Mutating a nanobody against a bacterial DUF433 domain-containing protein

The surface this nanobody covers on its target, a bacterial DUF433 domain-containing protein, is a short loop and the helices around it. Leucines and aromatic residues offer hydrophobic packing, with acidic residues and arginines close by. All structures here are computer models, and the effects on binding are predicted from them rather than measured.

Target: MSTVLGHIEITPGVAGGKPRIAGHRITVQNVVIWHERLGLTADEIATEYGLSLADVYAALTYYYDHRDEIDQSIRADEAFAAEMRNRTQSILKAKLGG

Starting nanobody: DVQLVESGGGLVQPGGSLRLSCAASGFTFSSYVMGWFRQAPGKEREFIGAISPYGDFTFYAVSEWGRFTISRDNSKNTLYLQMNSLRPEDTAVYYCAAKRRRGEPGIGGYEYWGQGTLVTVSS

The predicted pose of the binder on its target:
């Protein structure tokens, strides 16, 4: 599936079926995390990964039209990563918050 | 007083590895995005990458792809940079820096800086 003037694709079996920038492995979720959680500008993201600004803004546009979906996906990945860390590290000893 | 103190720099041969540390004090470390930068002689300061406050997300400048790993230990208020497969081009002063998650956007929004640790890669 292609959307946002063809900048965003959803393909079953590619990137877990997550929305991504067409022709790239970079997901909408990646751009959202980098922009919203790490505080990078759209220009910095575009420069570092060889994307057009149109690609980056399309990802952010898709996000703002699908906030619940993307935010839930981010939270699920956070929860999965935290669970895997806790299992690996706490088998032998307790881990305090941090 | 806020302090960021880098350590672990030194002389290493090409192909070698170094692990840099950045000890933080004077602020709530776990609330800050942490970043690594470097500055080679005669060049502008270069962004290497960043790590989210809980350590669950990272971003790397493409030029560092696969050789550098950023991590943090919030229980020790310490940021790390693992550098592998070092090249002479990696010779620089390395700086850690801290940014509020909701502060000024971009790499220009880092507000606390360390004094740097020198890494020299030479045969």
């Amino acid at each position: 599936m292609s959307t946002v003037l063809g900048h965003i694709e959803i393909t079953p079996g590619v990137a877990g079926g997550k929305p991504r920038i067409a022709g790239h492995r970079i997901t909408v979720q990646n751009v959202v995390i980098w922009h919203e959680r790490l505080g990078l500008t759209a220009d910095e993201i575009a420069t570092e990964y060889g994307l057009s600004l149109a690609d980056v803004y399309a990802a952010l546009t898709y996000y703002y039209d699908h906030r619940d979906e993307i935010d839930q996906s981010i939270r699920a990945d956070e929860a999965f990563a935290a669970e895997m860390r806790n299992r690996t590290q706490s088998i032998l000893k307790a881990k305090l918050g941090g | 007083d806020v302090q960021l103190v880098e350590s672990g720099g030194g002389l290493v041969q090409p192909g070698g590895s170094l692990r840099l540390s950045c000890a933080a004090s004077g602020f709530t470390f776990s609330s800050y995005v942490m970043g690594w930068f470097r500055q080679a002689p005669g060049k502008e300061r270069e962004f290497i990458g960043a790590i989210s406050p809980y350590g669950d997300f990272t971003f790397y400048a493409v030029s560092e792809w696969g050789r550098f790993t950023i991590s943090r230990d919030n229980s020790k208020n310490t940021l790390y940079l693992q550098m592998n497969s070092l090249r002479p081009e990696d010779t620089a002063v390395y700086y850690c820096a801290a940014k509020r998650r909701r502060g000024e956007p971009g790499i220009g929004g880092y507000e606390y800086w360390g004094q740097g640790t020198l890494v020299t890669v030479s045969s």

Numbering runs sequentially along each chain, not by an antibody scheme. At the start, the binder's V33 and F47 rest on target L38 and L40, CDR2 lays F57 and F59 against the helices, and CDR3 hydrogen bonds to the target loop at G39.

Once R101L is made in CDR3, the binder is predicted to grip the target more tightly than the starting design does. The arginine lies against target R37, putting two positive charges together. Leucine keeps that contact and also reaches target E36 and L38, so it probably both relieves repulsion and improves packing. R101L is carried forward.

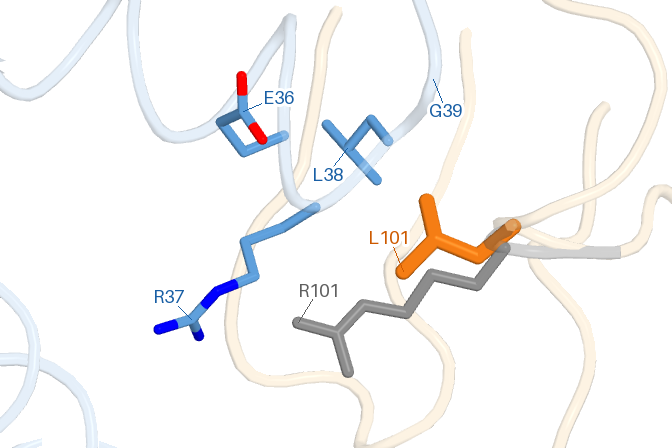
R101L beside target E36, R37, L38 and G39, with the old side chain gray, the new one orange and target residues blue. Here and below, any dashes link polar atoms that lie close in one sampled model; the text goes by what most predictions agree on, which may be fewer bonds.

The computed binding call for I107Y, also in CDR3, is a loss. Tyrosine keeps the contacts with target E44 and adds a hydrogen bond to target E48, but gives up isoleucine's packing against target L40. Binder Y60 also loses its backbone hydrogen bond to target Y49. The new bond apparently does not cover those costs.

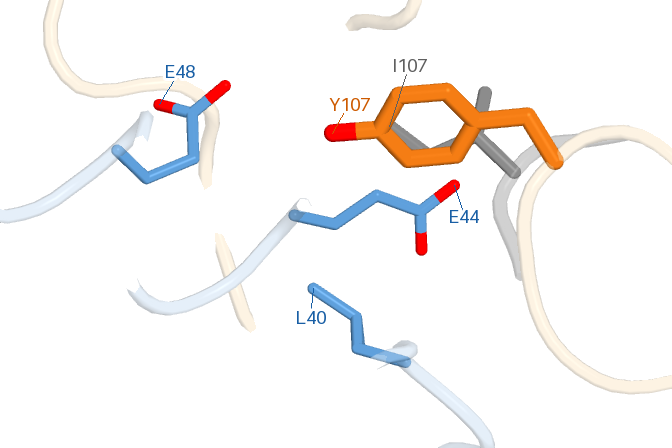
I107Y with target L40, E44 and E48.

The L101M variant is one to drop, with weaker predicted binding. Leucine spans target E36, R37 and L38, whereas methionine only grazes R37. Both are hydrophobic, so leucine's branched shape seems to matter.

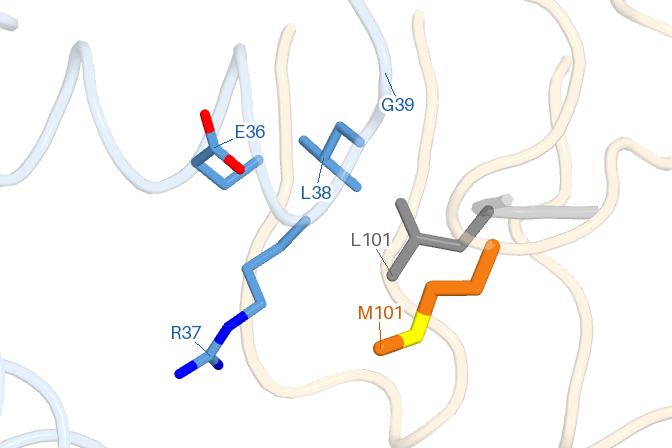
L101M with target E36, R37, L38 and G39.

With G106M, the binder is expected to hold on far more loosely than the best design so far. Binder G106 makes a backbone-to-backbone hydrogen bond with target G39, and the methionine variant has no reliable docked position. Such a close approach may leave no room for a side chain.

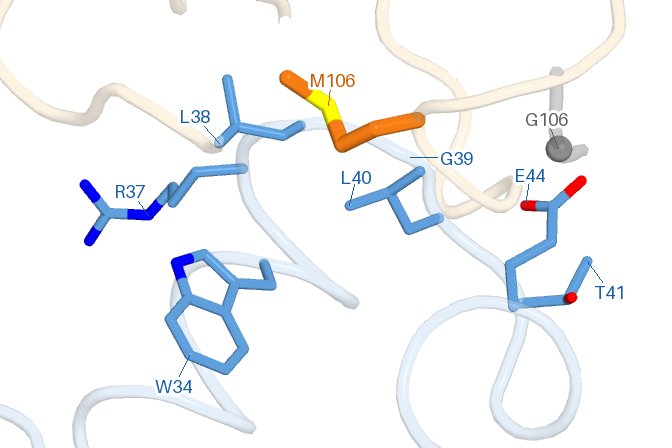
G106M with target L38, G39, L40 and T41.

For S52W in CDR2, the predicted call is a large loss. Serine lightly brushes target R37 and L38, and with tryptophan the binder cannot be placed with confidence. A likely reading is that the large ring does not fit there.

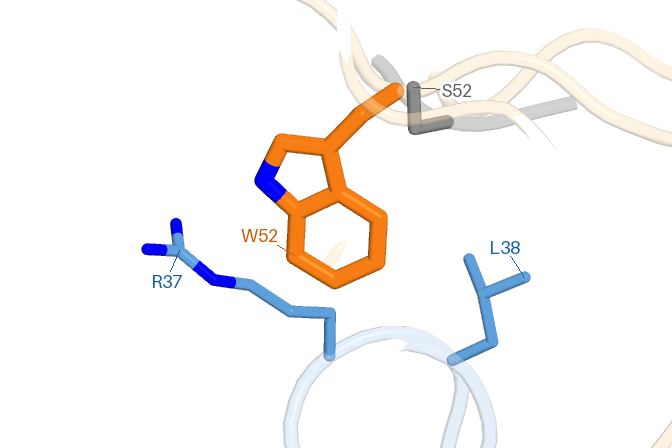
S52W with target R37 and L38.

The F57H variant is no gain and no loss in predicted binding. This CDR2 phenylalanine lies across target I33, I74, D77 and E78. Histidine keeps the I33 contact and hydrogen bonds to E78, which may offset the reduced packing. The binder keeps F57.

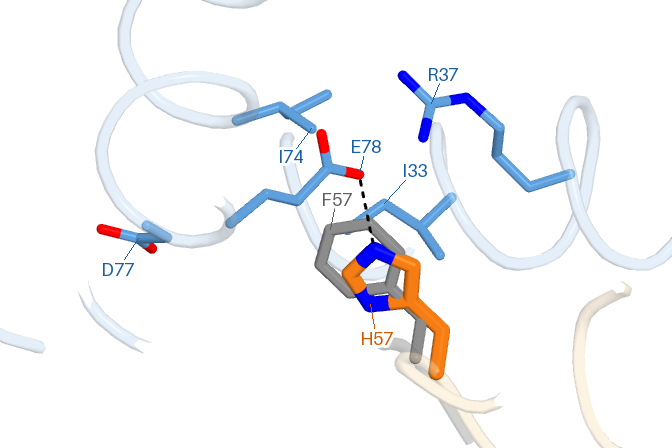
F57H with target I33, I74, D77 and E78.

Once V33M/F57M is made, the modelled grip is far looser. Binder V33, in CDR1, normally sits on target L38, and F57 on the patch around target I33 and I74. With both turned into flexible methionines, no dependable complex emerges, and the blame cannot be divided between them.

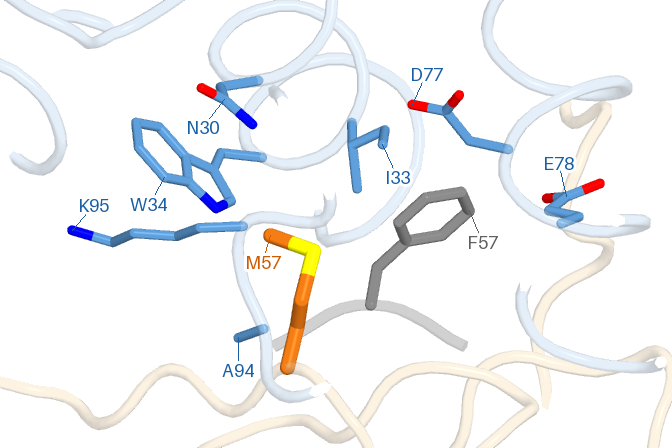
F57M with target I33, W34, D77 and E78.

The computed call for I51L/G106S is a large loss. Binder I51 only skims target L38, while G106 supplies the backbone bond to target G39. The variant's placement is too uncertain to interpret. Losing glycine is a reasonable suspect given G106M, but I51L is not tested alone.

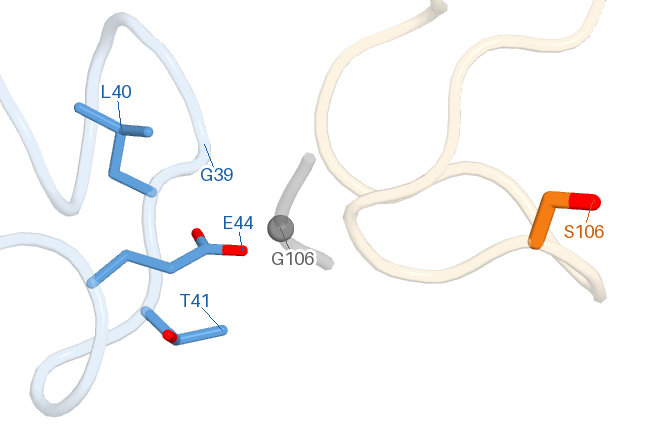
G106S with target G39, L40, T41 and E44.

The I107H variant gets dropped, as it is predicted to bind less well. Isoleucine rests against target L40 and E44 and bonds to E44 through its backbone. Histidine makes only glancing contacts, and the bond from binder Y60 to target Y49 goes again. As with tyrosine, a polar ring seems a poor substitute for an aliphatic side chain here.

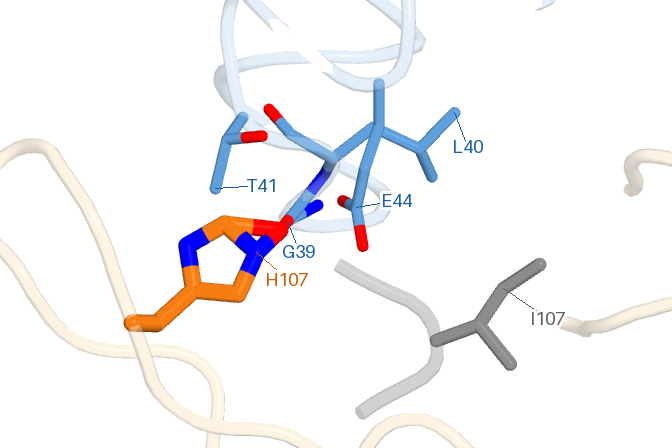
I107H with target G39, L40, T41 and E44.

With A50F in CDR2, the binder is expected to grip far more loosely. Alanine just reaches target L38, and the phenylalanine variant finds no convincing binding mode. As at binder position 52, a light contact apparently does not mean spare room.

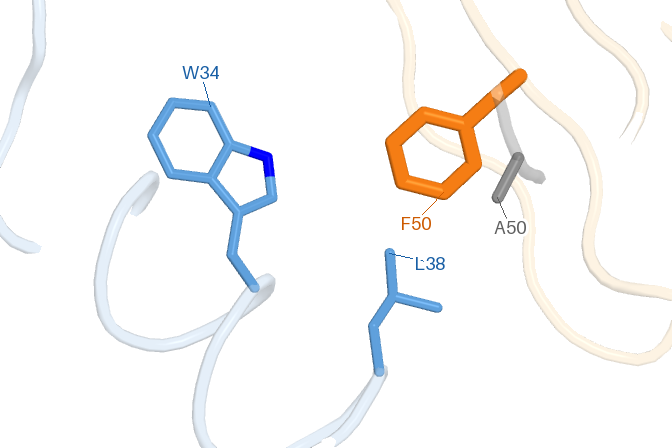
A50F with target W34 and L38.

The predicted binding call for L101F is a loss. Phenylalanine stays against target R37 but lacks leucine's packing with target E36 and L38. The flat ring probably follows this helix end less closely.

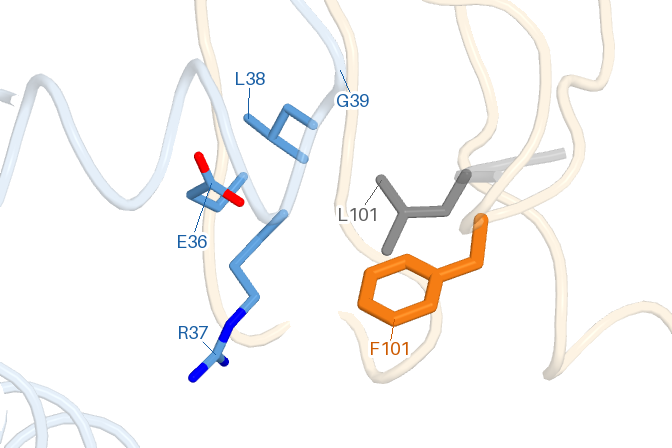
L101F with target E36, R37, L38 and G39.

The F59I variant is a drop, with poorer computed binding. This CDR2 ring nestles among target W34, L40, E48 and Y49. Isoleucine trades E48 for target L38, and binder K99 stops packing against target G39. A site lined by tryptophan and tyrosine plausibly prefers an aromatic partner.

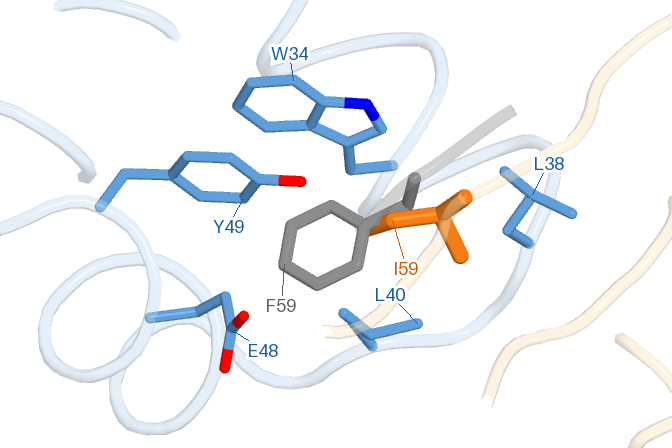
F59I with target W34, L38, L40, E48 and Y49.

Once K99E/I107V is made in CDR3, the predicted hold is far weaker. Beforehand, binder K99 touches target G39 and I107 covers target L40 and E44; afterwards, the model offers no trustworthy arrangement. Adding negative charge against an acid-rich surface could hurt, as could shortening the isoleucine, and this design does not separate the two.

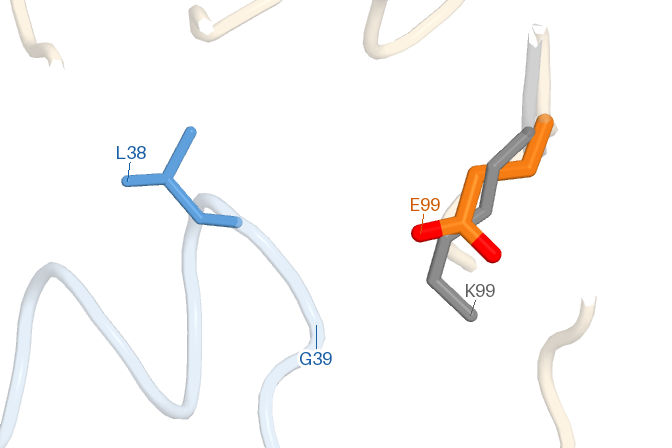
K99E with target L38 and G39.

The computed call for P53E/Y54G in CDR2 is a gain. Glutamate, like the proline before it, only grazes target R37, and glycine gives up tyrosine's faint contact with target R85. Elsewhere, binder D56 gains a salt bridge to R85, and binder K99 shifts from packing against target G39 to hydrogen bonding with its backbone. Removing a proline and adding a glycine may let CDR2 settle differently, though neither mutation can take the credit alone. Both are carried forward.

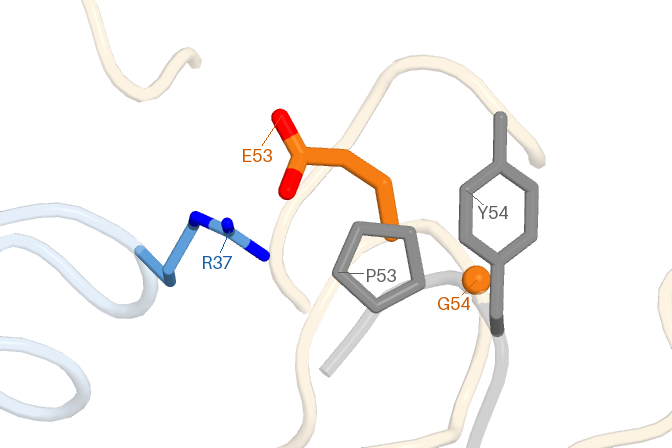
P53E/Y54G with target R37.

The V33F variant is one to discard, predicted to bind far worse than the best design so far. Valine sits directly on target L38, and with phenylalanine the docking becomes uncertain. This again suggests little space around that leucine.

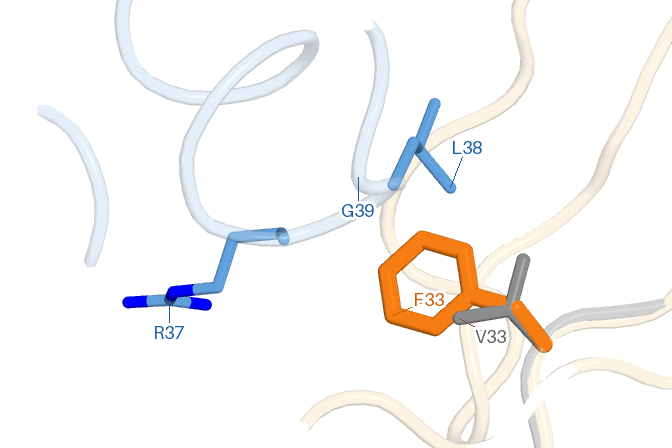
V33F with target R37, L38 and G39.

With T58N/G106V, the modelled grip is much looser. Binder position 58 loses its backbone hydrogen bond to target W34. Valine touches target G39 without making glycine's backbone bond, and neighboring binder I107 loses both its packing with target L40 and its bond to target E44. That looks like a side chain displacing CDR3, although T58N may contribute too.

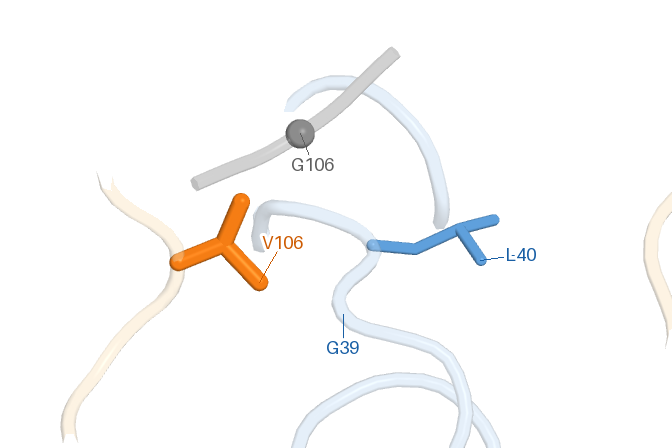
G106V with target G39 and L40.

For D56S in CDR2, the predicted call is a gain. Aspartate forms the salt bridge to target R85, but it also presses against the negatively charged target E78. Serine makes only light contact with target E78, A81 and R85. Escaping the repulsion seems to be worth more than the salt bridge, and D56S is carried forward.

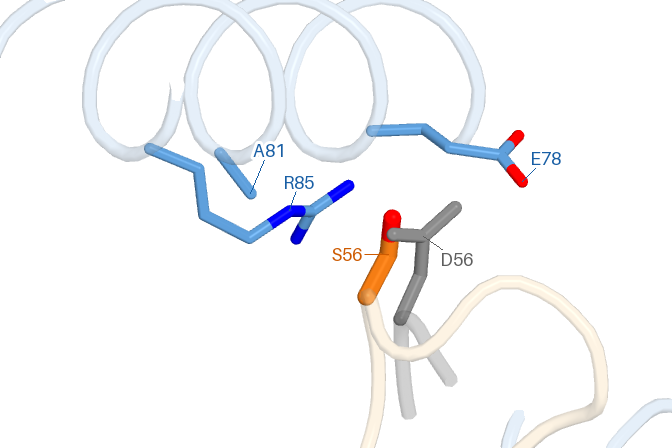
D56S with target E78, A81 and R85.

The S56D/P105R variant is a drop, with weaker expected binding. Aspartate restores both the bridge to target R85 and the charge conflict with target E78. In CDR3, where proline hardly meets the target, arginine lies along target H35, G39, L40 and T41 and bonds to the H35 backbone, while binder I107 comes off L40. The added contacts apparently fail to make up for undoing D56S, and the effect of P105R alone is unknown.

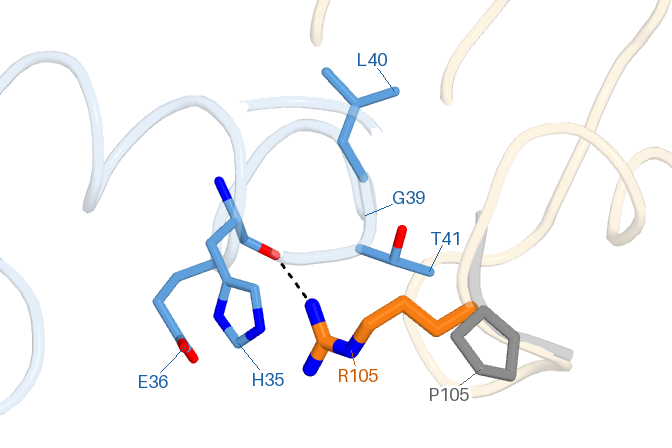
P105R with target H35, G39, L40 and T41.

Once S56R/L101F is made, the binder is predicted to grip far more loosely. Arginine leans on target E78, which serine only brushes, but forms no salt bridge. Phenylalanine contacts target G39 in place of L38, binder K99 loses its bond to G39, and binder I107 loses target L40. L101F is already unfavorable alone in an earlier design, so the whole loss cannot be assigned to S56R.

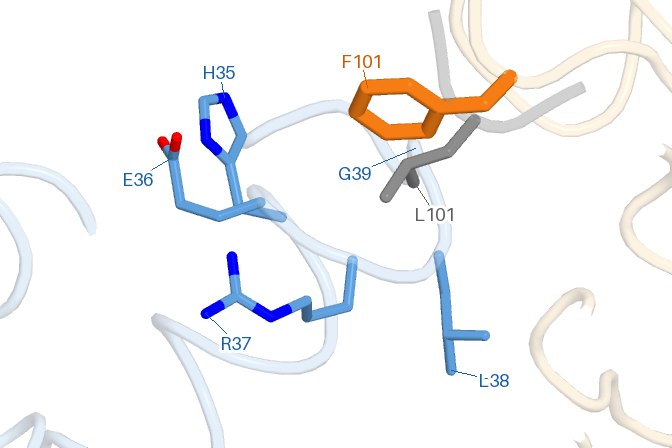
L101F with target E36, R37, L38 and G39.

The best design overall is P53E/Y54G/D56S/R101L. Its predicted binding is far better than that of the start, and its interface is modelled with moderate confidence.

Final nanobody: DVQLVESGGGLVQPGGSLRLSCAASGFTFSSYVMGWFRQAPGKEREFIGAISEGGSFTFYAVSEWGRFTISRDNSKNTLYLQMNSLRPEDTAVYYCAAKRLRGEPGIGGYEYWGQGTLVTVSS

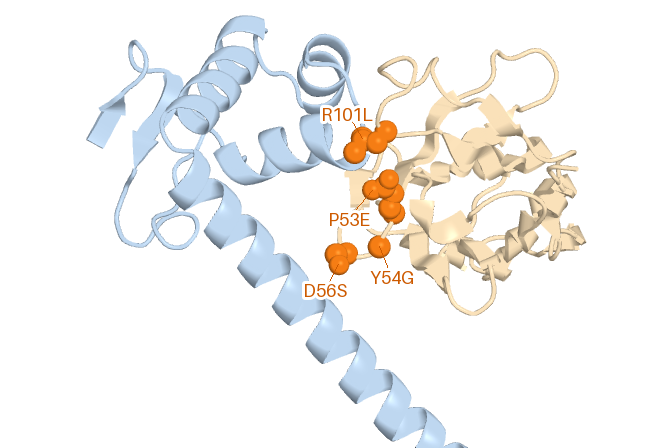
The final complex, with the target pale blue, the binder pale orange and the side chains that differ from the start as orange spheres.

The predictions favor a binder that fits closely around target L38, G39 and L40. In CDR3, that means leucine at 101 rather than arginine, methionine or phenylalanine, glycine at 106 for the backbone bond, and isoleucine at 107 against target L40 and E44, with K99 retained beside the loop. Elsewhere on the binder, they favor a compact valine at 33, an aromatic ring at 59, and either phenylalanine or histidine at 57. Framework F47, Y60 and V62 add contacts with target L40, Y49 and E48, though no substitutions are tested there. In CDR2, the models also prefer E53 and G54 as a pair and a small neutral serine at 56.

The things to avoid, by these predictions, are like charges facing target R37 or E78, bulky rings at binder positions 33, 50 and 52 near target L38, a side chain at binder position 106, and new polar contacts that come at the expense of packing against target L40.